Engineer: A helix-borne tryptophan marks one edge of the site on this target, a DUF6036 domain-containing protein from Pseudomonadota.

The target sequence is: MVLGVELKDLELSDSLGAGSAFEQAHGFYLDPVSPLLPTLPGNWEYRLVRVALAGGITAGFLDPNDAAVSKYARGEPRDREWIRAGLEAGLLSAPIIASRFRDTQFLDEAEDRGARRLLAEDQAWLERR

The starting minibinder is: QFYLPPGEISVILFDSETGKIIAALDLRAREPNPSGDSEKKIEKFLNDASEIIYKKYKKYLKR

Co-folded model of the target and the binder:
Amino acid sequence: MVLGVELKDLELSDSLGAGSAFEQAHGFYLDPVSPLLPTLPGNWEYRLVRVALAGGITAGFLDPNDAAVSKYARGEPRDREWIRAGLEAGLLSAPIIASRFRDTQFLDEAEDRGARRLLAEDQAWLERR
Amino acid sequence: QFYLPPGEISVILFDSETGKIIAALDLRAREPNPSGDSEKKIEKFLNDASEIIYKKYKKYLKR
């Protein structure tokens, strides 16, 4: 299922983002993703690790292989770096990601072909290492 | 189990009562080499942030 749900910007960057006092206190910060939810494989909700938080919020941590589908769909240099680091660390699985592509409704054919091309490049890279 | 491949975790936030999606966020660290305490640190971070996030979300819904 493709998540095309539009989210409003909650202006979290000043309070919780990079360089904030909150980051200085905790060592972590929050970076809002695009107002649209990313492209994700079907059944991504069932793979979440869910943690109930104070304040009426539940955090759902996305399965890394599902997140990799979204990053392949976007394909920016930072996404490519994240993917390769995860593959090297054994936290991502190229065969699982390939299977998840088959359960993904990409935005259009260009997104689909682009994601598949990038995965093939990373698989070849893994074999040469 | 929390995942932190190169200093980034993808998080979807939900309203606990309605189940509606509030936001999609990347949780990032300055240091990409978290200790064995990373799960507790991330949980504390999100708990401390959650009231701020929820107040902004509820205010947004009233617009």

How do they meet?

Analyst: All structures and binding effects here are computed, not measured. Two binder strands pair with target strands, a helix lies across target Phe22 and Leu53, and a loop reaches that tryptophan, Trp82. Each design changes binder residues in the parent sequence, the best so far.

Engineer: What do Leu27Asn and Tyr54Phe do?

Analyst: Predicted affinity falls. Asn27 only grazes target Phe28 and Leu30, where leucine packs, and Phe54 keeps target Gly55 but loses Gly56 and Ile57. Either loss could be responsible.

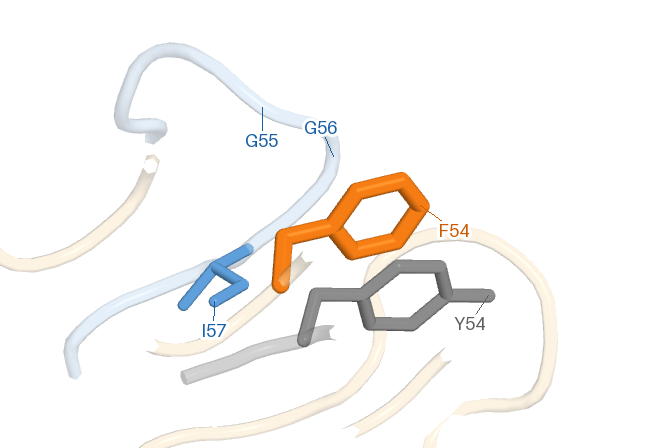
Tyr54Phe, with the old side chain gray and the new one orange, is shown beside target Gly55, Gly56 and Ile57 in blue. In every panel, a dashed line is a polar contact in that particular model; a bond that most other predictions lack is treated as absent in the text.

Engineer: And Arg30Met with Leu46Val?

Analyst: Predicted affinity falls here too. Met30 gives up a salt bridge to target Glu23 and gains a backbone hydrogen bond to Gly27. Val46 still meets target Leu53 and Phe61, though it may fill the space less well.

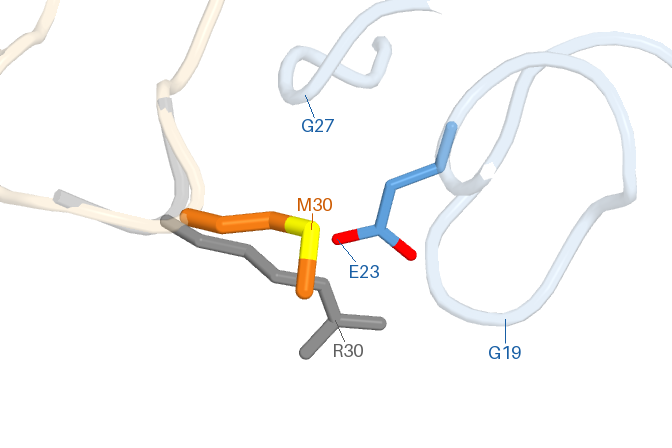
Arg30Met is shown with target Glu23 and Gly27.

Engineer: What about Pro5Ile and Leu25Val?

Analyst: Predicted affinity rises, and both enter the parent sequence. Ile5 keeps its backbone hydrogen bond to target Trp82 and adds packing against Trp82, Ala85, Gly86 and Leu91. Val25 loosens contact with target Leu12, Leu30 and Pro32, so covering the nonpolar patch by Trp82 is the likelier benefit.

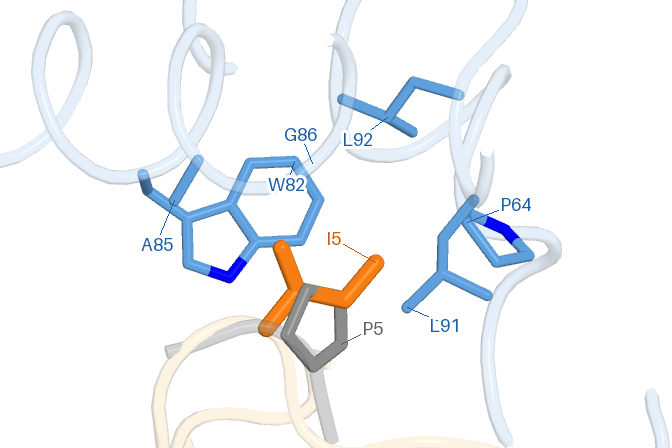
Pro5Ile is shown with target Trp82, Ala85, Gly86 and Leu91.

Engineer: How do Leu13Gln and Tyr54Arg fare?

Analyst: Predicted affinity falls sharply. Strand residue Gln13 loses target Ala59, while helix residue Arg54 leaves target Ile57 and hydrogen-bonds to the Gly55 backbone. Both bring polar groups to a greasy surface, which probably makes burial costly.

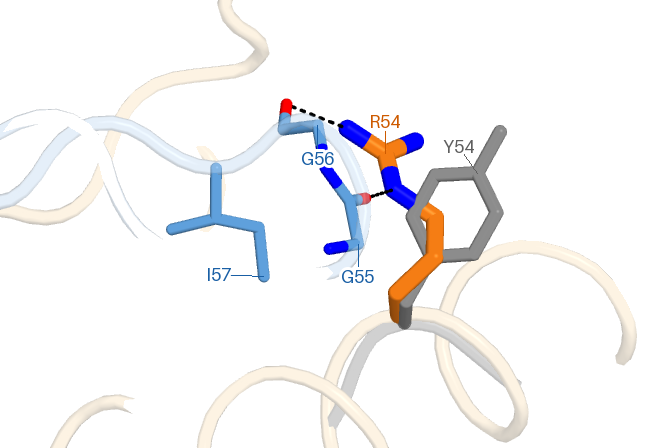
Tyr54Arg is shown with target Gly55, Gly56 and Ile57.

Engineer: Take Ser10Ile, Phe45Gln and Asn47Ile.

Analyst: Together they lower predicted affinity. Gln45 bonds to the target's His26 backbone but loses the ring's packing against Phe22, Tyr29 and Leu30. Ile47 drops a hydrogen bond to target Ala54, while Ile10 keeps serine's contacts.

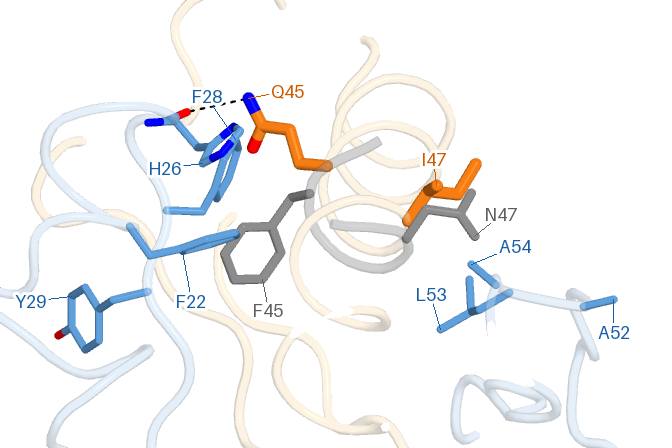
Phe45Gln and Asn47Ile are shown with target Phe22, His26, Phe28 and Ala54.

Engineer: What follows from Ser16Glu, Tyr54Gln and Lys56Arg?

Analyst: Predicted affinity holds about steady, so the parent sequence stays. Glu16 loses serine's side-chain hydrogen bonds around target Thr58, and Gln54 loses packing against target Ile57. New bonds from Arg56 to target Leu10, Glu11 and Ser15 may compensate.

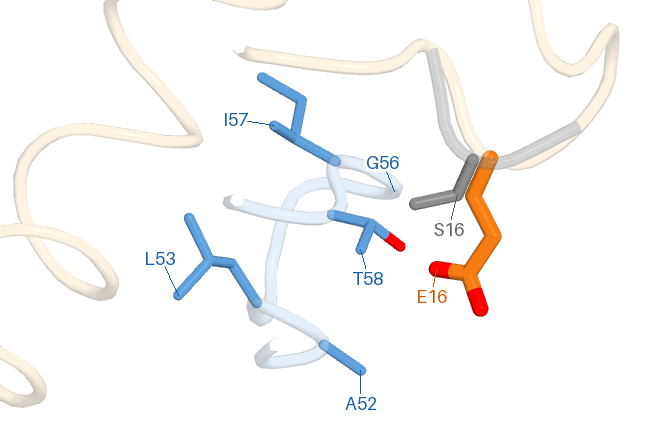
Ser16Glu is shown with target Gly56, Ile57 and Thr58.

Engineer: And Val25Ile with Leu46Ile?

Analyst: There is a fall in predicted affinity. Ile25 gains packing against target Leu30 and Val33, and Ile46 retains target Leu53 and Phe61, so their own contacts don't explain it.

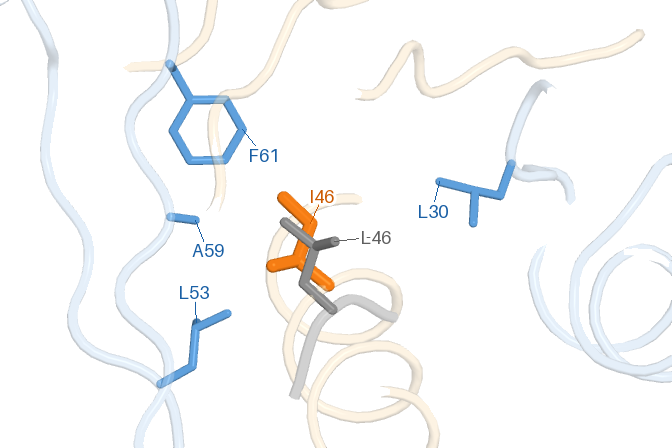
Leu46Ile is shown with target Leu53 and Phe61.

Engineer: What about Ile5Ser, Val25Leu and Arg28Lys?

Analyst: Predicted affinity falls. Leu25 recovers its original contacts, and Lys28 preserves the salt bridge to target Asp31. The main suspect is small, polar Ser5, which vacates the target's Trp82 patch.

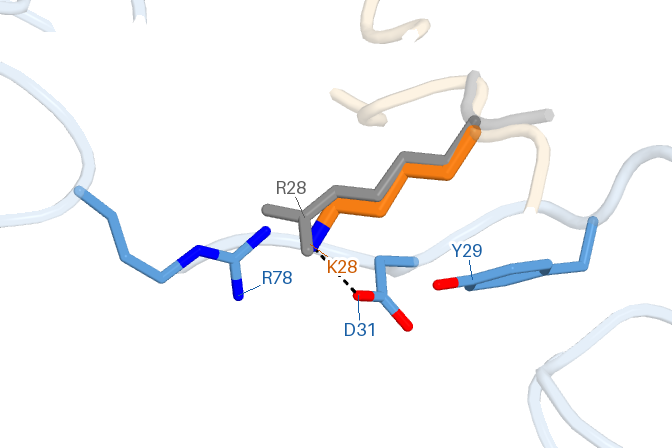
Arg28Lys is shown with target Tyr29, Asp31 and Arg78.

Engineer: How about Val11Ile and Tyr60Lys?

Analyst: Predicted affinity hardly moves. Ile11 covers target Ala59 and Phe61 as valine does. Lys60 exchanges packing against target Lys8 for a hydrogen bond to the Asp9 backbone.

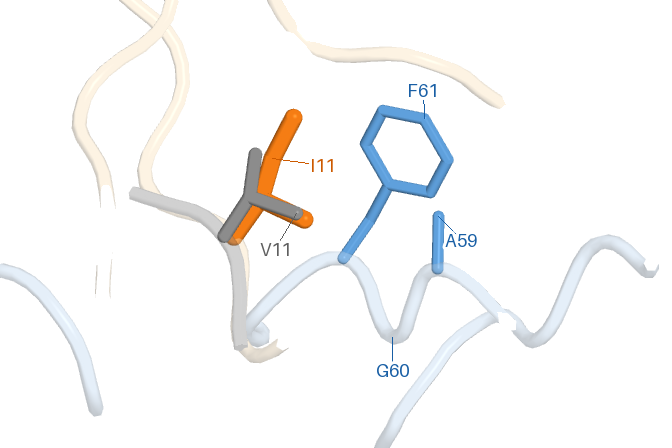
Val11Ile is shown with target Ala59, Gly60 and Phe61.

Engineer: And Leu13Tyr with Arg28Lys?

Analyst: This design's predicted affinity falls. Lys28 again keeps the salt bridge, and Tyr13 adds target Leu53 to Ile57 and Ala59. The ring may be too bulky there, though the contacts don't establish that.

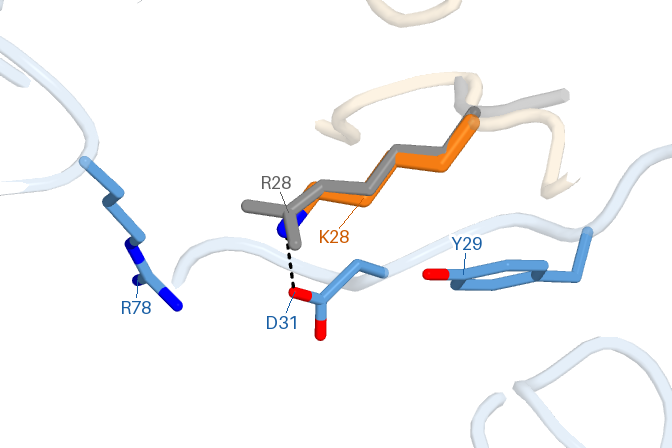
Arg28Lys is shown beside target Tyr29, Asp31 and Arg78.

Engineer: What do Ile5Ser, Phe45His and Ala49Val give?

Analyst: They give a fall in predicted affinity. Ser5 again uncovers the target's Trp82 patch, and His45 hydrogen-bonds to target His26 but loses Tyr29 and Leu30. Val49 keeps alanine's partners, so lost nonpolar packing at the other two positions is a plausible cause.

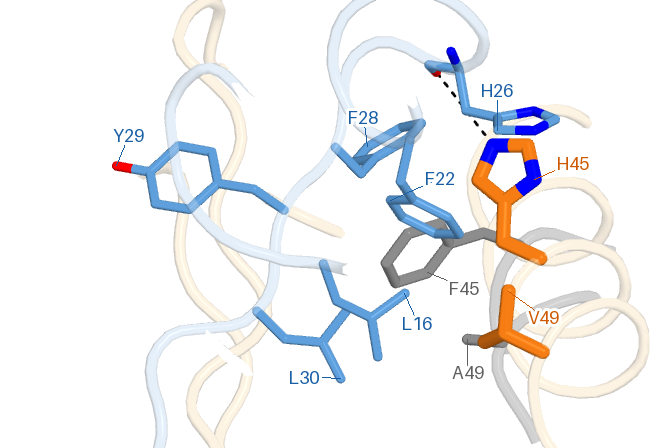
Phe45His and Ala49Val are shown with target Leu16, Phe22, His26 and Phe28.

Engineer: Consider Ala23Lys, Arg28Leu and Lys56Arg.

Analyst: Predicted affinity is about unchanged. Leu28 forfeits the salt bridge to target Asp31 but keeps backbone pairing with Tyr29. Possibly offsetting this, Lys23 bonds to the target backbone at Leu7 and Leu10, and Arg56 forms a salt bridge with target Asp14.

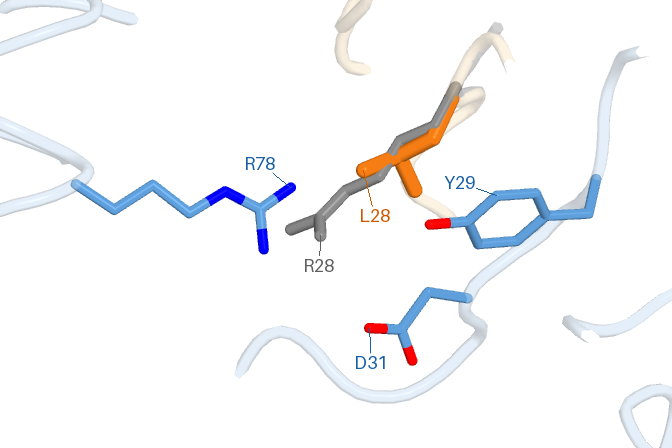
Arg28Leu is shown with target Tyr29, Asp31 and Arg78.

Engineer: And Leu13Ile with Lys56Arg?

Analyst: Predicted affinity stays roughly level. Ile13 loses target Ala59 but keeps an aliphatic group against Ile57, which may suffice. Arg56 retains target Leu12 and adds a bond to the Glu11 backbone.

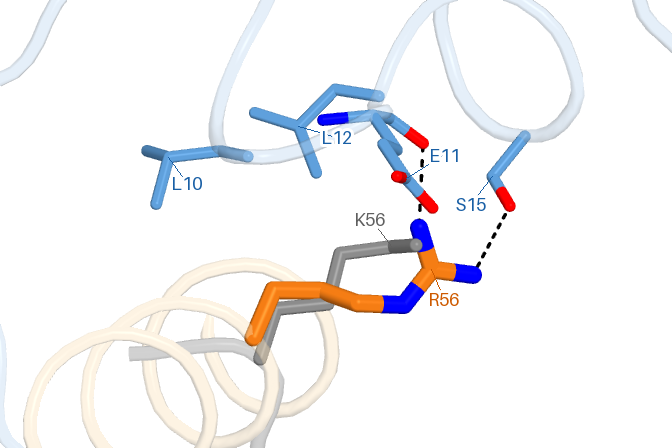
Lys56Arg is shown with target Glu11 and Leu12.

Engineer: What about Val11Thr, Leu46Met and Asp48Asn?

Analyst: Little happens to predicted affinity. Thr11 loses target Ala59, Met46 loses target Phe61, and Asn48 keeps target Phe22 and His26. Those losses appear tolerable in this combination.

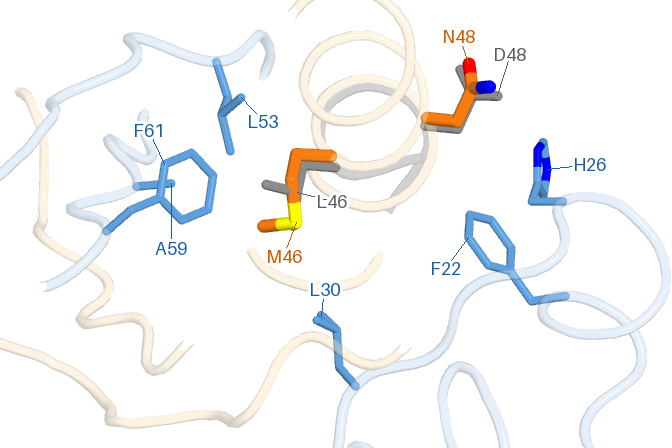
Leu46Met and Asp48Asn are shown with target Phe22, His26, Leu53 and Phe61.

Engineer: How do Ala23Asn and Leu27Tyr fare?

Analyst: Predicted affinity falls. Asn23, like alanine, only brushes the target, while Tyr27 keeps target Leu30 but loses Phe28. Asn27 loses that packing too, suggesting leucine fits this spot better.

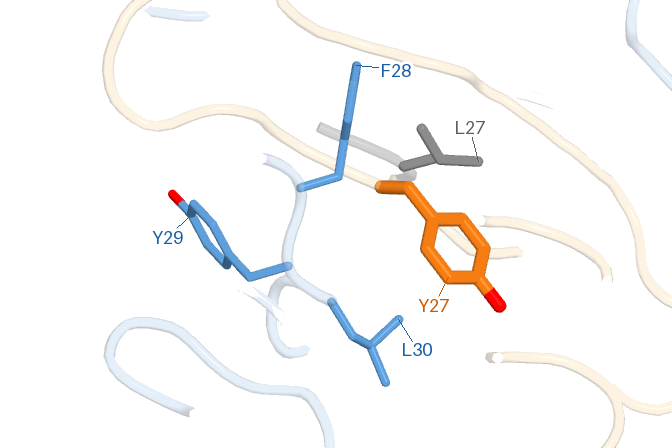
Leu27Tyr is shown with target Phe28, Tyr29 and Leu30.

Engineer: And Ile5Phe, Arg28Lys and Glu51Gln?

Analyst: Predicted affinity is much the same. Phe5 loses target Trp82 and Ala85 but, unlike serine, still covers Gly86 and Leu91. Lys28 keeps its salt bridge, and Gln51 newly reaches target Ala54.

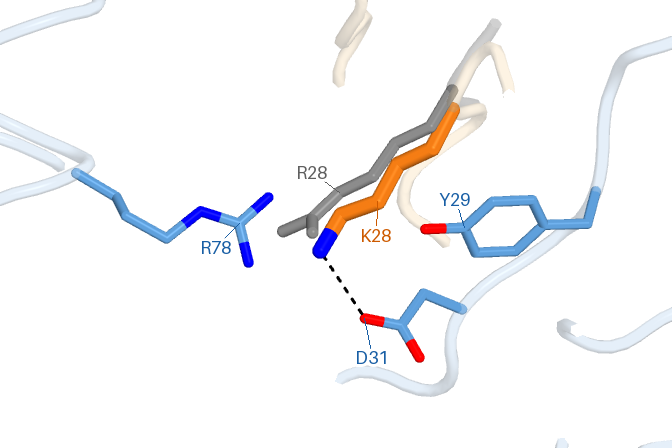
Arg28Lys is shown near target Tyr29, Asp31 and Arg78.

Engineer: What comes of Val11Ala, Ser16Ala and Ser50Tyr?

Analyst: Predicted affinity falls steeply. Ala11 loses target Ala59, and Ala16 loses serine's side-chain hydrogen bonds. Tyr50 gains contacts, including target Ile57, but binder Leu13 loses that same residue, hinting at crowding. No single change can be blamed.

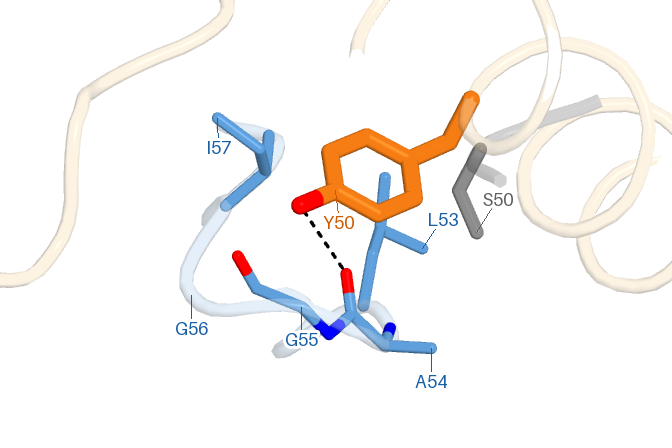
Ser50Tyr is shown with target Leu53, Ala54, Gly55 and Ile57.

Engineer: How about Asp15Glu and Asp26Trp?

Analyst: They leave predicted affinity about where it is. Glu15 still only skims target Gly56. Trp26 keeps backbone pairing with target Asp31 and adds packing against Asp31 and Val33, without evident benefit.

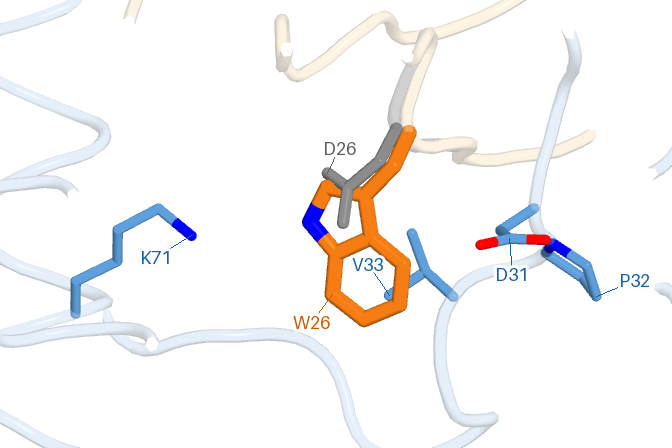
Asp26Trp is shown with target Asp31, Pro32 and Val33.

Engineer: And Phe2Tyr, Pro6Asn and Phe45Val?

Analyst: Predicted affinity rises, and all three are kept. Tyr2 adds target Val49 and Val51 to Phe61, while Asn6 retains target Trp82 and Ala85. Val45 loses target Tyr29 and Leu30 but stays against Phe22, His26 and Phe28, and it is nonpolar, unlike glutamine or histidine. Binder Asp26 also gains a salt bridge to target Arg74. The credit can't be divided.

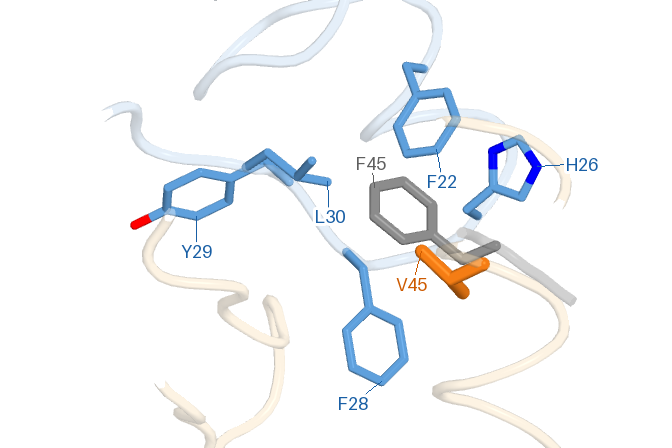
Phe45Val is shown with target Phe22, His26 and Phe28.

Engineer: Which design is best overall?

Analyst: That one, carrying Phe2Tyr, Pro5Ile, Pro6Asn, Leu25Val and Phe45Val. Its predicted affinity is far above the starting design's, and its interface is modelled with confidence.

Its sequence is: QYYLINGEISVILFDSETGKIIAAVDLRAREPNPSGDSEKKIEKVLNDASEIIYKKYKKYLKR

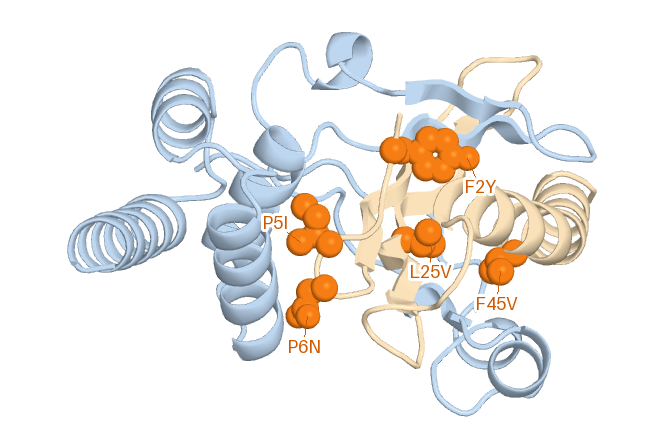
The final complex shows the target in pale blue and the binder in pale orange, with side chains that differ from the start as orange spheres.

Engineer: What does this target want from a binder?

Analyst: The predictions favor two strands paired with the target backbone through binder positions 10, 12 and 14, and 24, 26 and 28. Side-chain preferences are inferences, since the changes come in groups. They point to a sizeable hydrophobic residue at binder position 5 by target Trp82 and Leu91, leucine or isoleucine at 13 against target Ile57, leucine at 27 against target Phe28, and a nonpolar residue, not necessarily aromatic, at 45 against target Phe22.

Binder positions 28 and 56 appear more forgiving. The predictions disfavor designs with serine at 5, polar residues at 13, 27 or 45, tyrosine at 13, 27 or 50, and beta-branched valine or isoleucine at 46.